Target, an Ecp2 effector protein domain-containing protein from Xylariales: MKAVSLLAFVSPILAVAVRRESVGGPIPDDDIKVLCGAPPNFPDSDYPALDYSYPIGLLLDGGSRKLHVDAGPANCKQAACNSGGGAGVFVCNDQHNGVDLLLTDIAWFAQRVYDKCKHRLADGTDHVQKGQAFNPDNWNVILTDVGSTCTAST

Starting antibody Fv, numbered sequentially along each chain: VH: QVQLVQSGAEVKKPGASVKVSCKASGYTFTFYSMHWVRQAPGQGLEWMGYIFPPPGYTNYHQNFKDRVTMTRDTSISTAYMELSRLRSDDTAVYYCARTNSPRYYNRAMGPWGQGTTVTVSS VL: DIVMSQSPSSLSASVGDRVTITCKSSQSLSDDDGDDNFLAWYQQKPGKSPKLLIYWASTRLSGVPDRFSGSGSGTDFTLTISSLQPEDFATYYCQQVDIGFTFGQGTKLEIK

Predicted starting complex, target first:
Amino acid sequence: MKAVSLLAFVSPILAVAVRRESVGGPIPDDDIKVLCGAPPNFPDSDYPALDYSYPIGLLLDGGSRKLHVDAGPANCKQAACNSGGGAGVFVCNDQHNGVDLLLTDIAWFAQRVYDKCKHRLADGTDHVQKGQAFNPDNWNVILTDVGSTCTAST
Amino acid sequence: QVQLVQSGAEVKKPGASVKVSCKASGYTFTFYSMHWVRQAPGQGLEWMGYIFPPPGYTNYHQNFKDRVTMTRDTSISTAYMELSRLRSDDTAVYYCARTNSPRYYNRAMGPWGQGTTVTVSS
Amino acid sequence: DIVMSQSPSSLSASVGDRVTITCKSSQSLSDDDGDDNFLAWYQQKPGKSPKLLIYWASTRLSGVPDRFSGSGSGTDFTLTISSLQPEDFATYYCQQVDIGFTFGQGTKLEIK
Repeated sequence: MKAVSLLAFVSPILAVAVRRESVGGPIPDDDIKVLCGAPPNFPDSDYPALDYSYPIGLLLDGGSRKLHVDAGPANCKQAACNSGGGAGVFVCNDQHNGVDLLLTDIAWFAQRVYDKCKHRLADGTDHVQKGQAFNPDNWNVILTDVGSTCTAST
Repeated sequence: QVQLVQSGAEVKKPGASVKVSCKASGYTFTFYSMHWVRQAPGQGLEWMGYIFPPPGYTNYHQNFKDRVTMTRDTSISTAYMELSRLRSDDTAVYYCARTNSPRYYNRAMGPWGQGTTVTVSS
Repeated sequence: DIVMSQSPSSLSASVGDRVTITCKSSQSLSDDDGDDNFLAWYQQKPGKSPKLLIYWASTRLSGVPDRFSGSGSGTDFTLTISSLQPEDFATYYCQQVDIGFTFGQGTKLEIK
């Protein structure tokens, strides 16, 4: 909405088509705000980067499937996780209405947290710190600990 | 220019394994997934699976999941497909194909490698 | 697996003809909200690798001639070549890219 309404001199249909094609995704990587170590009310974690392979892969395999998250603020749902829990992906909705999000769009934001919050330990292994990526339409994606049980239906 | 260059033709006996390589250039290797597709003589295209850029997630078609292994070496921008316990009906041209967009956004395939002919005969 | 059925399996046509190839999926490749249809079209010439022509059912890849067009939604899709050129004689494949990556069986387009 903001990008479309801010540039009233560009046709909404043409502008949307050009942006999707040129970036190959829902929004450009540089437009995604990422905070590593956030949010404070979710468990801190620093899982091996490989632990996010399966949950992110499940979301990328989503095709046309969507995840529904009820109206917010701060209404969160596990989107994907390992079957034994641990590293996982949450979606939080801050809109006043429910949202239906493509699993592949959730993956787009999850990959952004992964890339920005990945770091290498002294032993040479890569880990991903808890992190949060924001969509300008008031929903966000969090990579962190889901506990011992995965409740995601992906 | 994006290029995918595959290893050369292979002749194998039933029961052996084959490992085909696909060396990528002209793009950031870790931003795009790699598919493997085969084509038996005179037949159509058959999707085998893919490997997602780091961290290395794989998704295999059910027909191959117990015999195929897809890997990559990001230091040399190379993807690999290994098919084990070969049989005569595995004779085919094997292609690697990069996703057209990063992170499967349009989910189509291209560019493609030149193909690797694998012949399995006793 | 989502089954993809192409029709016809082969056809003969002359340069300048308009040709239509259809592709049907066993389940919808879109949601009702979206313009997004998870369907791609490829061209393959003998001895060559496939080439992507169209993705999202109707979006031409940059550099593909505008005589190629894709249409359809849900389960029914069409590739149209509006005026055949000599270089268009090839085999054409549709592919669903929704759940899995299943190809149709192909349509061989031959010169009459």

All structures and binding effects were predicted computationally rather than measured.

## Round 1: VH N59R

Asn59 in CDR-H2 hydrogen-bonded to target Asp61. With N59R, predicted affinity was severely compromised. The complex could not be modelled reliably, but arginine may have been too long for this site despite its complementary charge.

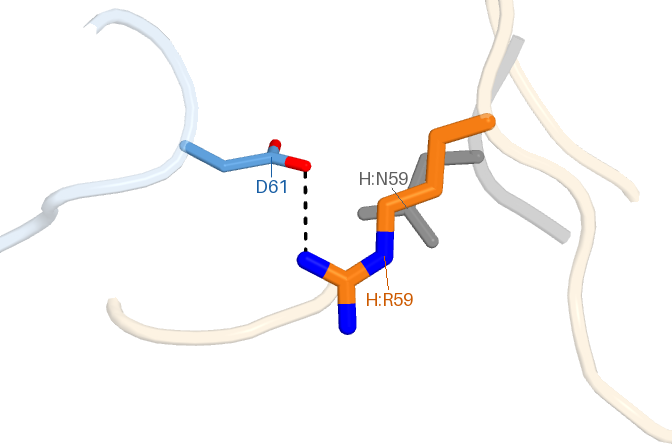
VH N59R beside target Asp61, with the old side chain gray, the new one orange and the target blue. Here and below, any dashes link polar atoms that lie close in one sampled model; the text counts only contacts that most of the models share.

## Round 2: VL F38M

Phe38 in CDR-L1 rested against target Gly63 and Ser64. Computed affinity worsened with F38M. The binding geometry became uncertain, and a flexible methionine plausibly covered this loop less well than a flat ring.

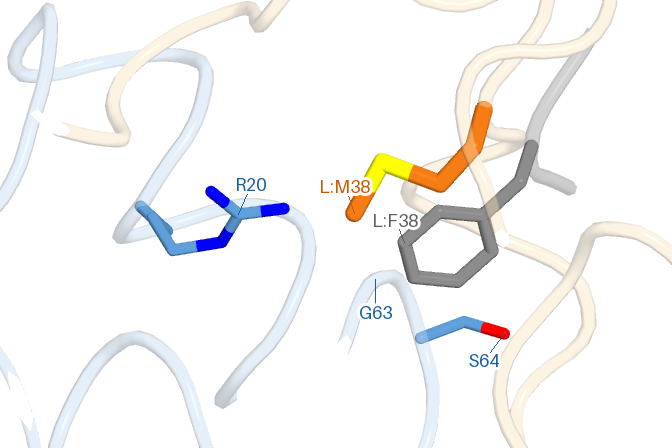
VL F38M with target Arg20, Gly63 and Ser64.

## Round 3: VL F101Y

Phe101 in CDR-L3 had no persistent contact with the target. When introduced, F101Y greatly impaired predicted binding. No dependable complex emerged, and the contacts did not explain the cost of the added hydroxyl.

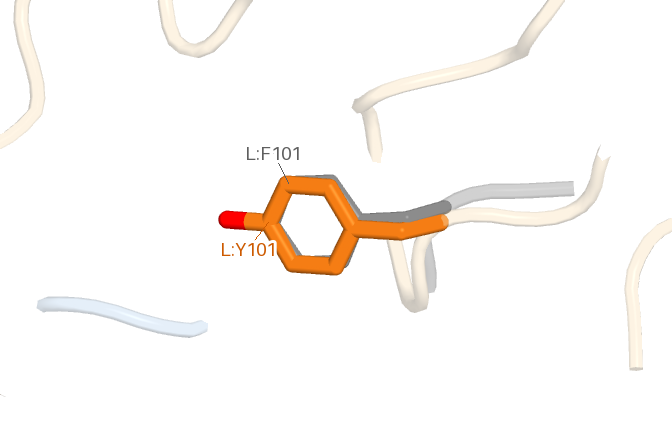
VL F101Y, with no target residue near enough to draw.

## Round 4: VH R107Y

Arg107 in CDR-H3 hydrogen-bonded to the backbone of target Leu60. Following R107Y, the Fv was expected to bind far less tightly. Its placement was unresolved, but tyrosine probably could not reproduce arginine's bond to the backbone.

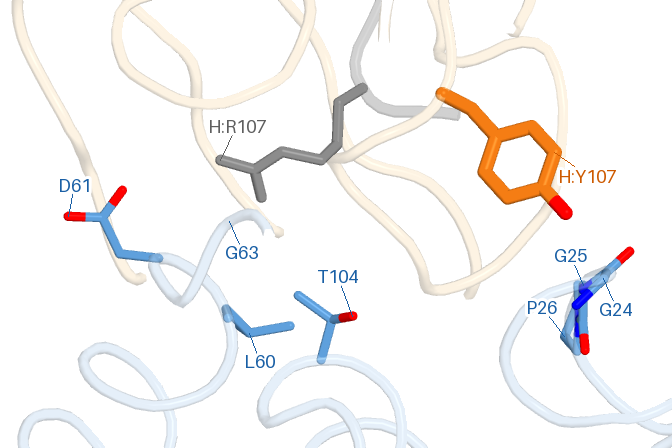
VH R107Y with target Leu60, Asp61 and Gly63.

## Round 5: VL F38Y

F38Y added a hydroxyl to the ring lying against target Gly63 and Ser64. The prediction indicated enhanced binding, and this variant replaced the starting Fv as the baseline. Tyr38 kept both contacts. Together with F38M, this suggested that the loop suited an aromatic face, although no new contact explained tyrosine's advantage.

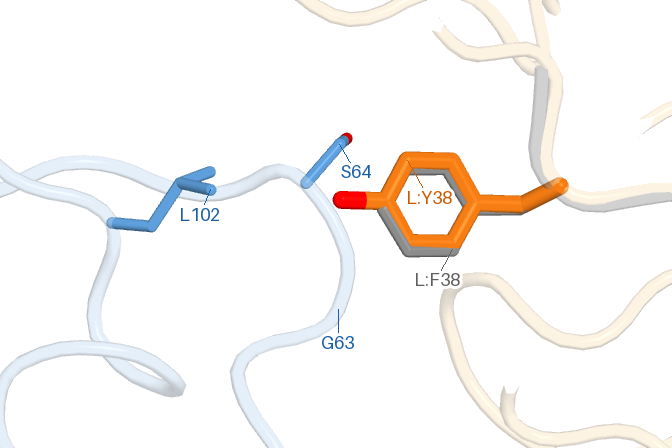
VL F38Y with target Gly63, Ser64 and Leu102.

## Round 6: VL D98F

Asp98 in CDR-L3 hydrogen-bonded to both the backbone and side chain of target Ser64. Upon D98F, the complex was predicted to form much less readily. No reliable arrangement was found, possibly because the bulky, nonpolar ring could accept neither bond.

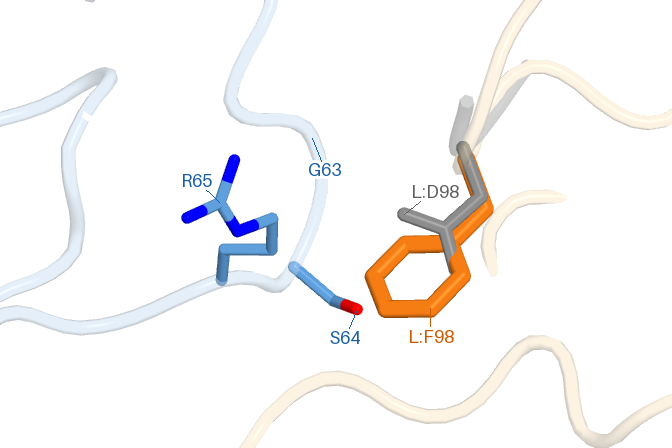
VL D98F, overlaid on the baseline pose, with target Gly63, Ser64 and Arg65.

## Round 7: VL I99L

Ile99 in CDR-L3 only grazed target Arg65. Predicted affinity for I99L was essentially unaltered, and the change was not kept. Leucine made fuller contact with Arg65, and VL Tyr55 met target Glu21, but packing against these flexible, charged residues apparently added little.

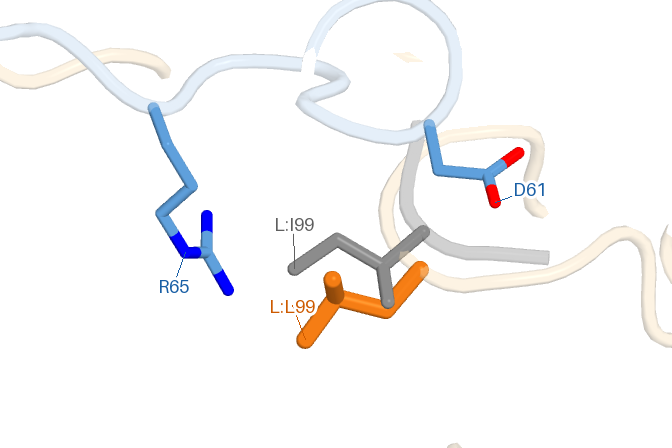
VL I99L with target Asp61 and Arg65.

## Round 8: VL D36Q

In the baseline, Asp36 in CDR-L1 made marginal contact with target Arg20. Computed affinity was maintained with D36Q, and the baseline stood. Gln36 had no lasting partner, and the salt bridge from VH Arg103 to target Asp115 disappeared, suggesting that neither lost interaction was essential.

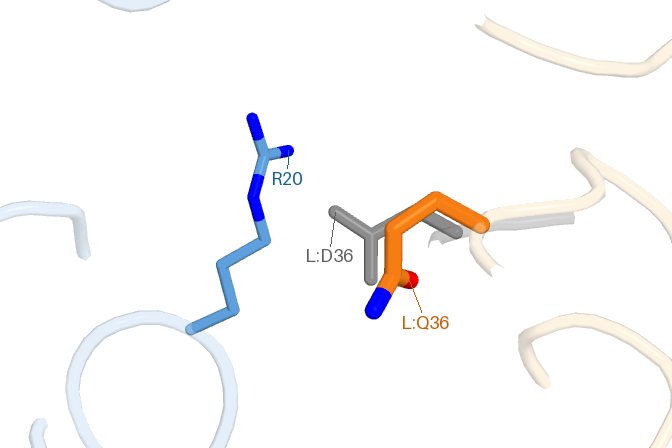
VL D36Q with target Arg20.

## Round 9: VH Y57N and VL D36S

VH Tyr57 in CDR-H2 lay along target Ser53, Tyr54, Gly57 and Asp61, hydrogen-bonding to Asp61 and, through a backbone bond, to Ser53. VL Asp36 brushed target Arg20. Together, Y57N and D36S severely impaired predicted binding. The complex was poorly defined. Removing a broad ring from the target helix was a plausible cause, but neither change was tested alone.

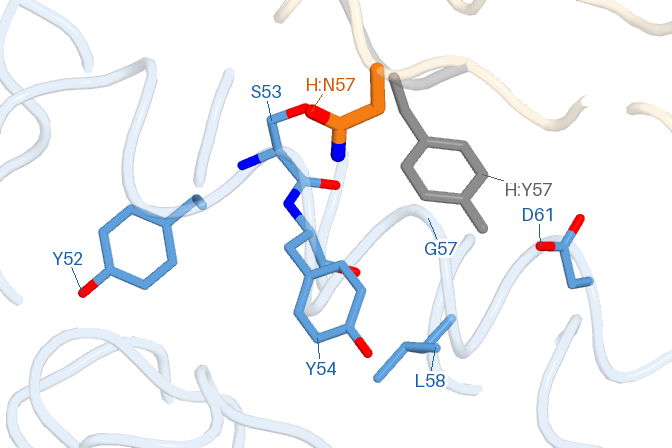
VH Y57N, overlaid on the baseline pose, with target Ser53, Tyr54, Gly57 and Asp61.

## Round 10: VH Y105R

Tyr105 in CDR-H3 hydrogen-bonded to target Arg20 and lay against it, Gly24, Gly25 and Pro26. Following Y105R, the Fv was expected to bind far more tightly and became the baseline.

VH Arg105 instead contacted target Ser22 and Leu102 and formed a salt bridge with target Asp105. Elsewhere, VH Tyr50 gained packing against target Leu60 and Asp61, as did VH Tyr104 against target Gln111. Salt bridges from VH Arg103 to target Asp115 and from VL Asp33 to target Lys66 were lost. The new charge pair on a target helix, with the added packing, probably outweighed those losses.

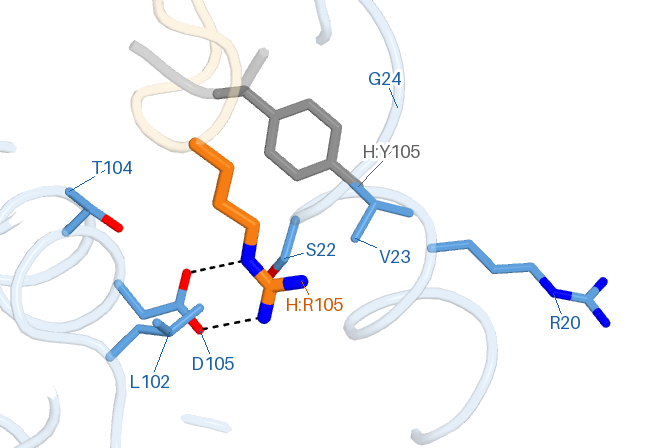
VH Y105R with target Arg20, Ser22, Leu102 and Asp105.

## Round 11: VH Y104W and VL D98T

VH Tyr104 in CDR-H3 nestled among target Leu60, Ala107, Trp108 and Gln111, while VL Asp98 hydrogen-bonded to target Ser64. According to the prediction, Y104W with D98T sharply diminished binding. No trustworthy structure resulted. Tryptophan may have crowded the site between the helices, or threonine may have failed to hold Ser64, but the effects could not be separated.

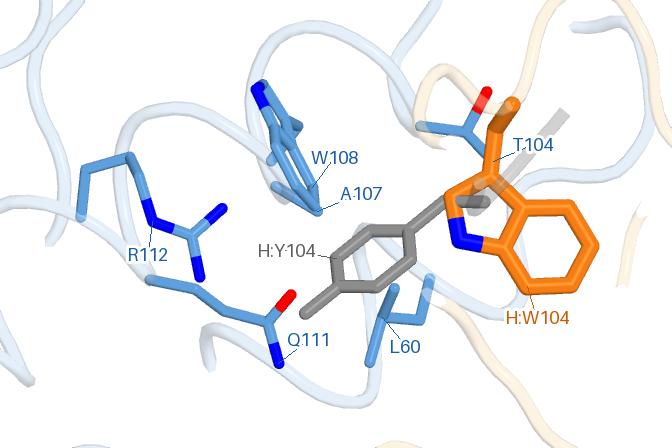
VH Y104W with target Leu60, Ala107, Trp108 and Gln111.

## Round 12: VH P55I and VH R103D

Pro55 in CDR-H2 touched target Ser53 and Tyr114, and Arg103 in CDR-H3 leaned on target Trp108. Upon P55I and R103D, the complex was predicted to form more readily, and both changes entered the baseline.

Ile55 retained proline's contacts, reached target Ile56 and made a backbone hydrogen bond to Ser53. Asp103 lay against target Gly25. The backbone NH that proline lacks may have helped, as may the added nonpolar contact or the charge reversal, so neither change could be credited alone.

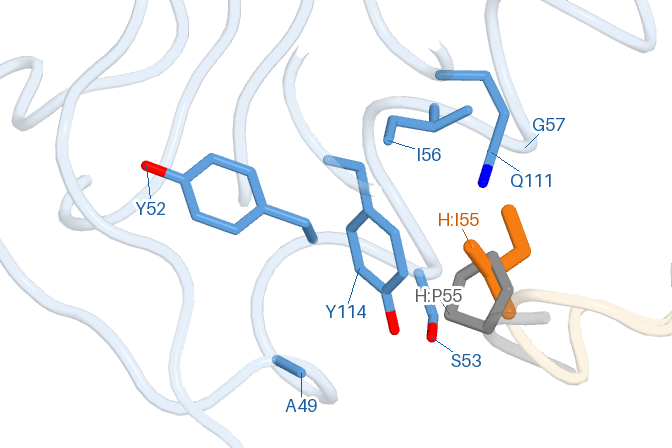
VH P55I with target Ser53, Ile56 and Tyr114.

## Round 13: VH I55T and VL Y55D

VH Ile55 contacted target Ser53, Ile56 and Tyr114, whereas the framework residue VL Tyr55 had no stable target partner. Predicted affinity for I55T with Y55D was about the same, and neither was retained. VH Thr55 still touched Ser53 and Tyr114 but lost Ile56 and the backbone bond, while VL Asp55 stayed unengaged. Packing of VH Tyr50 with target Leu60 and VH Pro102 with target Pro26 also lapsed. These contacts were apparently dispensable, unless the changes offset each other.

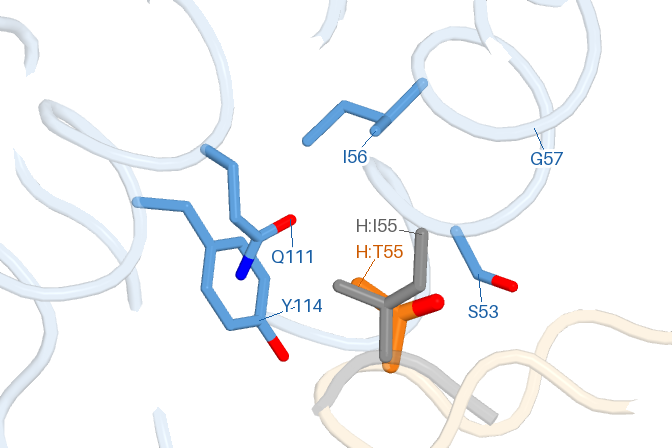
VH I55T with target Ser53, Ile56 and Tyr114.

## Round 14: VL D36W

Asp36 by now had no consistent target contact. Computed affinity was maintained with D36W, which was not adopted. Tryptophan also found no partner, suggesting that this position lay outside the working interface.

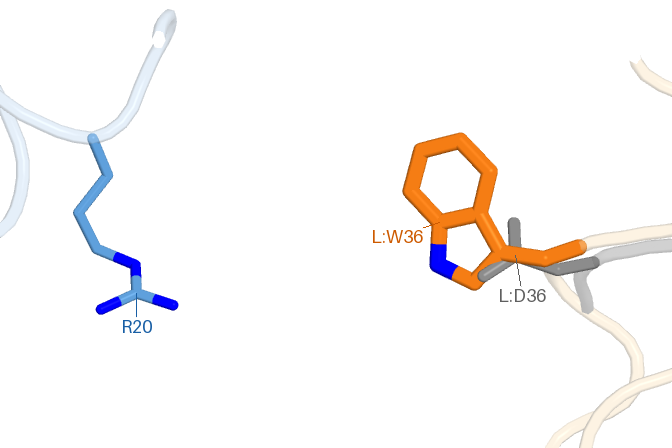
VL D36W with target Arg20.

## Round 15: VH F31K

Phe31 in CDR-H1 did not steadily engage the target. Introducing F31K had no clear effect on predicted binding, and the baseline stood. Lys31 skimmed target Asp29, probably too loosely to form a useful charge pair. VH Tyr104 gained a hydrogen bond to target Arg112, while VH Pro102 lost contact with target Pro26.

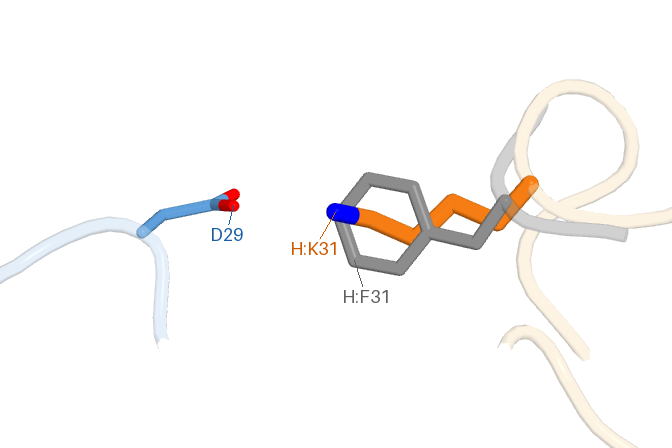
VH F31K with target Asp29.

## Round 16: VH F52M

Phe52 in CDR-H2 sat against target Leu60 and Gln111. Following F52M, the Fv was expected to bind about as tightly as the baseline, which was retained. Methionine kept only the Leu60 contact, and VH Pro102 parted from target Pro26. Meanwhile, VH Thr28 gained hydrogen bonds to target Glu21, and VH Phe31 met target Val23. Nonpolar cover of Leu60 may have sufficed, or the gains may have balanced the losses.

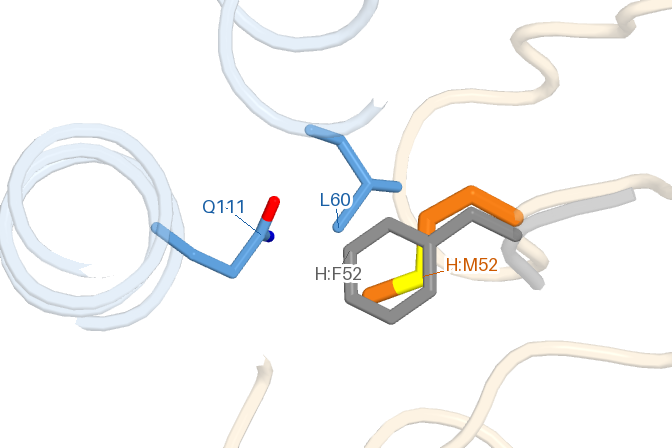
VH F52M with target Leu60 and Gln111.

## Round 17: VH P54D

Pro54 in CDR-H2 abutted target Gln111. Upon P54D, the complex was predicted to form about as readily, and the change was not kept. Asp54 hydrogen-bonded to Gln111 but sat near target Asp115, so repulsion may have cancelled the benefit. VH Asp103 also lost contact with target Gly25.

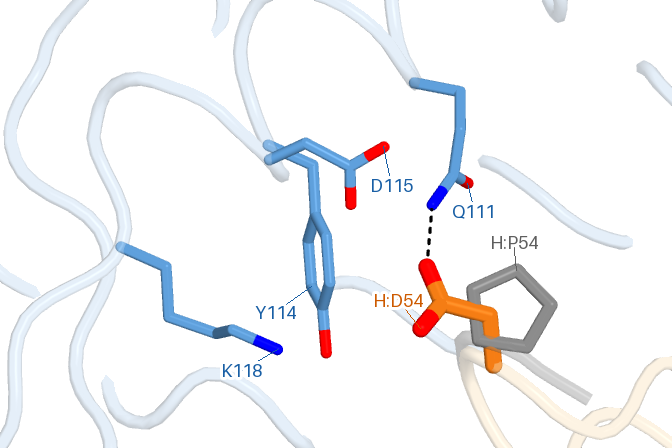
VH P54D with target Gln111, Tyr114, Asp115 and Lys118.

## Final design and target preferences

The best design came from round 12 and carried VL F38Y with VH P55I, R103D and Y105R. Its predicted binding far exceeded that of the starting Fv, and its interface was modelled with confidence.

Final sequence: VH: QVQLVQSGAEVKKPGASVKVSCKASGYTFTFYSMHWVRQAPGQGLEWMGYIFPPIGYTNYHQNFKDRVTMTRDTSISTAYMELSRLRSDDTAVYYCARTNSPDYRNRAMGPWGQGTTVTVSS VL: DIVMSQSPSSLSASVGDRVTITCKSSQSLSDDDGDDNYLAWYQQKPGKSPKLLIYWASTRLSGVPDRFSGSGSGTDFTLTISSLQPEDFATYYCQQVDIGFTFGQGTKLEIK

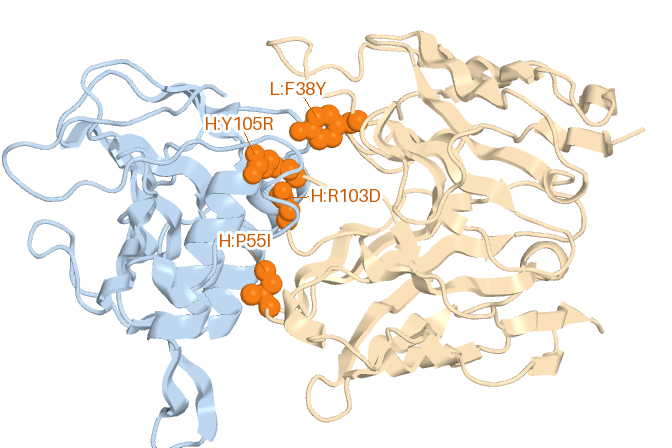
The final complex, with the target pale blue, the Fv pale orange and side chains differing from the start as orange spheres.

The predictions favored aromatic side chains against the target helices, flanked by well-matched polar groups. VH Tyr50, Tyr57 and the compact Asn59 converged on target Asp61, while VH Tyr104 lay between target Leu60 and Trp108. Arginine was preferred at VH 105, opposite target Asp105, and at VH 107, beside the target Leu60 backbone. The target loop at Gly63 and Ser64 suited tyrosine at VL 38 and a hydrogen-bonding aspartate at VL 98. VH Ile55 and Asp103 were favored as a pair, VH 52 accepted either nonpolar residue tried, and VL 36 tolerated glutamine or tryptophan without gain.

The predictions argued against arginine at VH 59, methionine at VL 38, tyrosine at VL 101, and aromatic replacements for the polar anchors at VH 107 and VL 98. They also disfavored shrinking VH Tyr57 or enlarging VH Tyr104, although each was tested only alongside another change.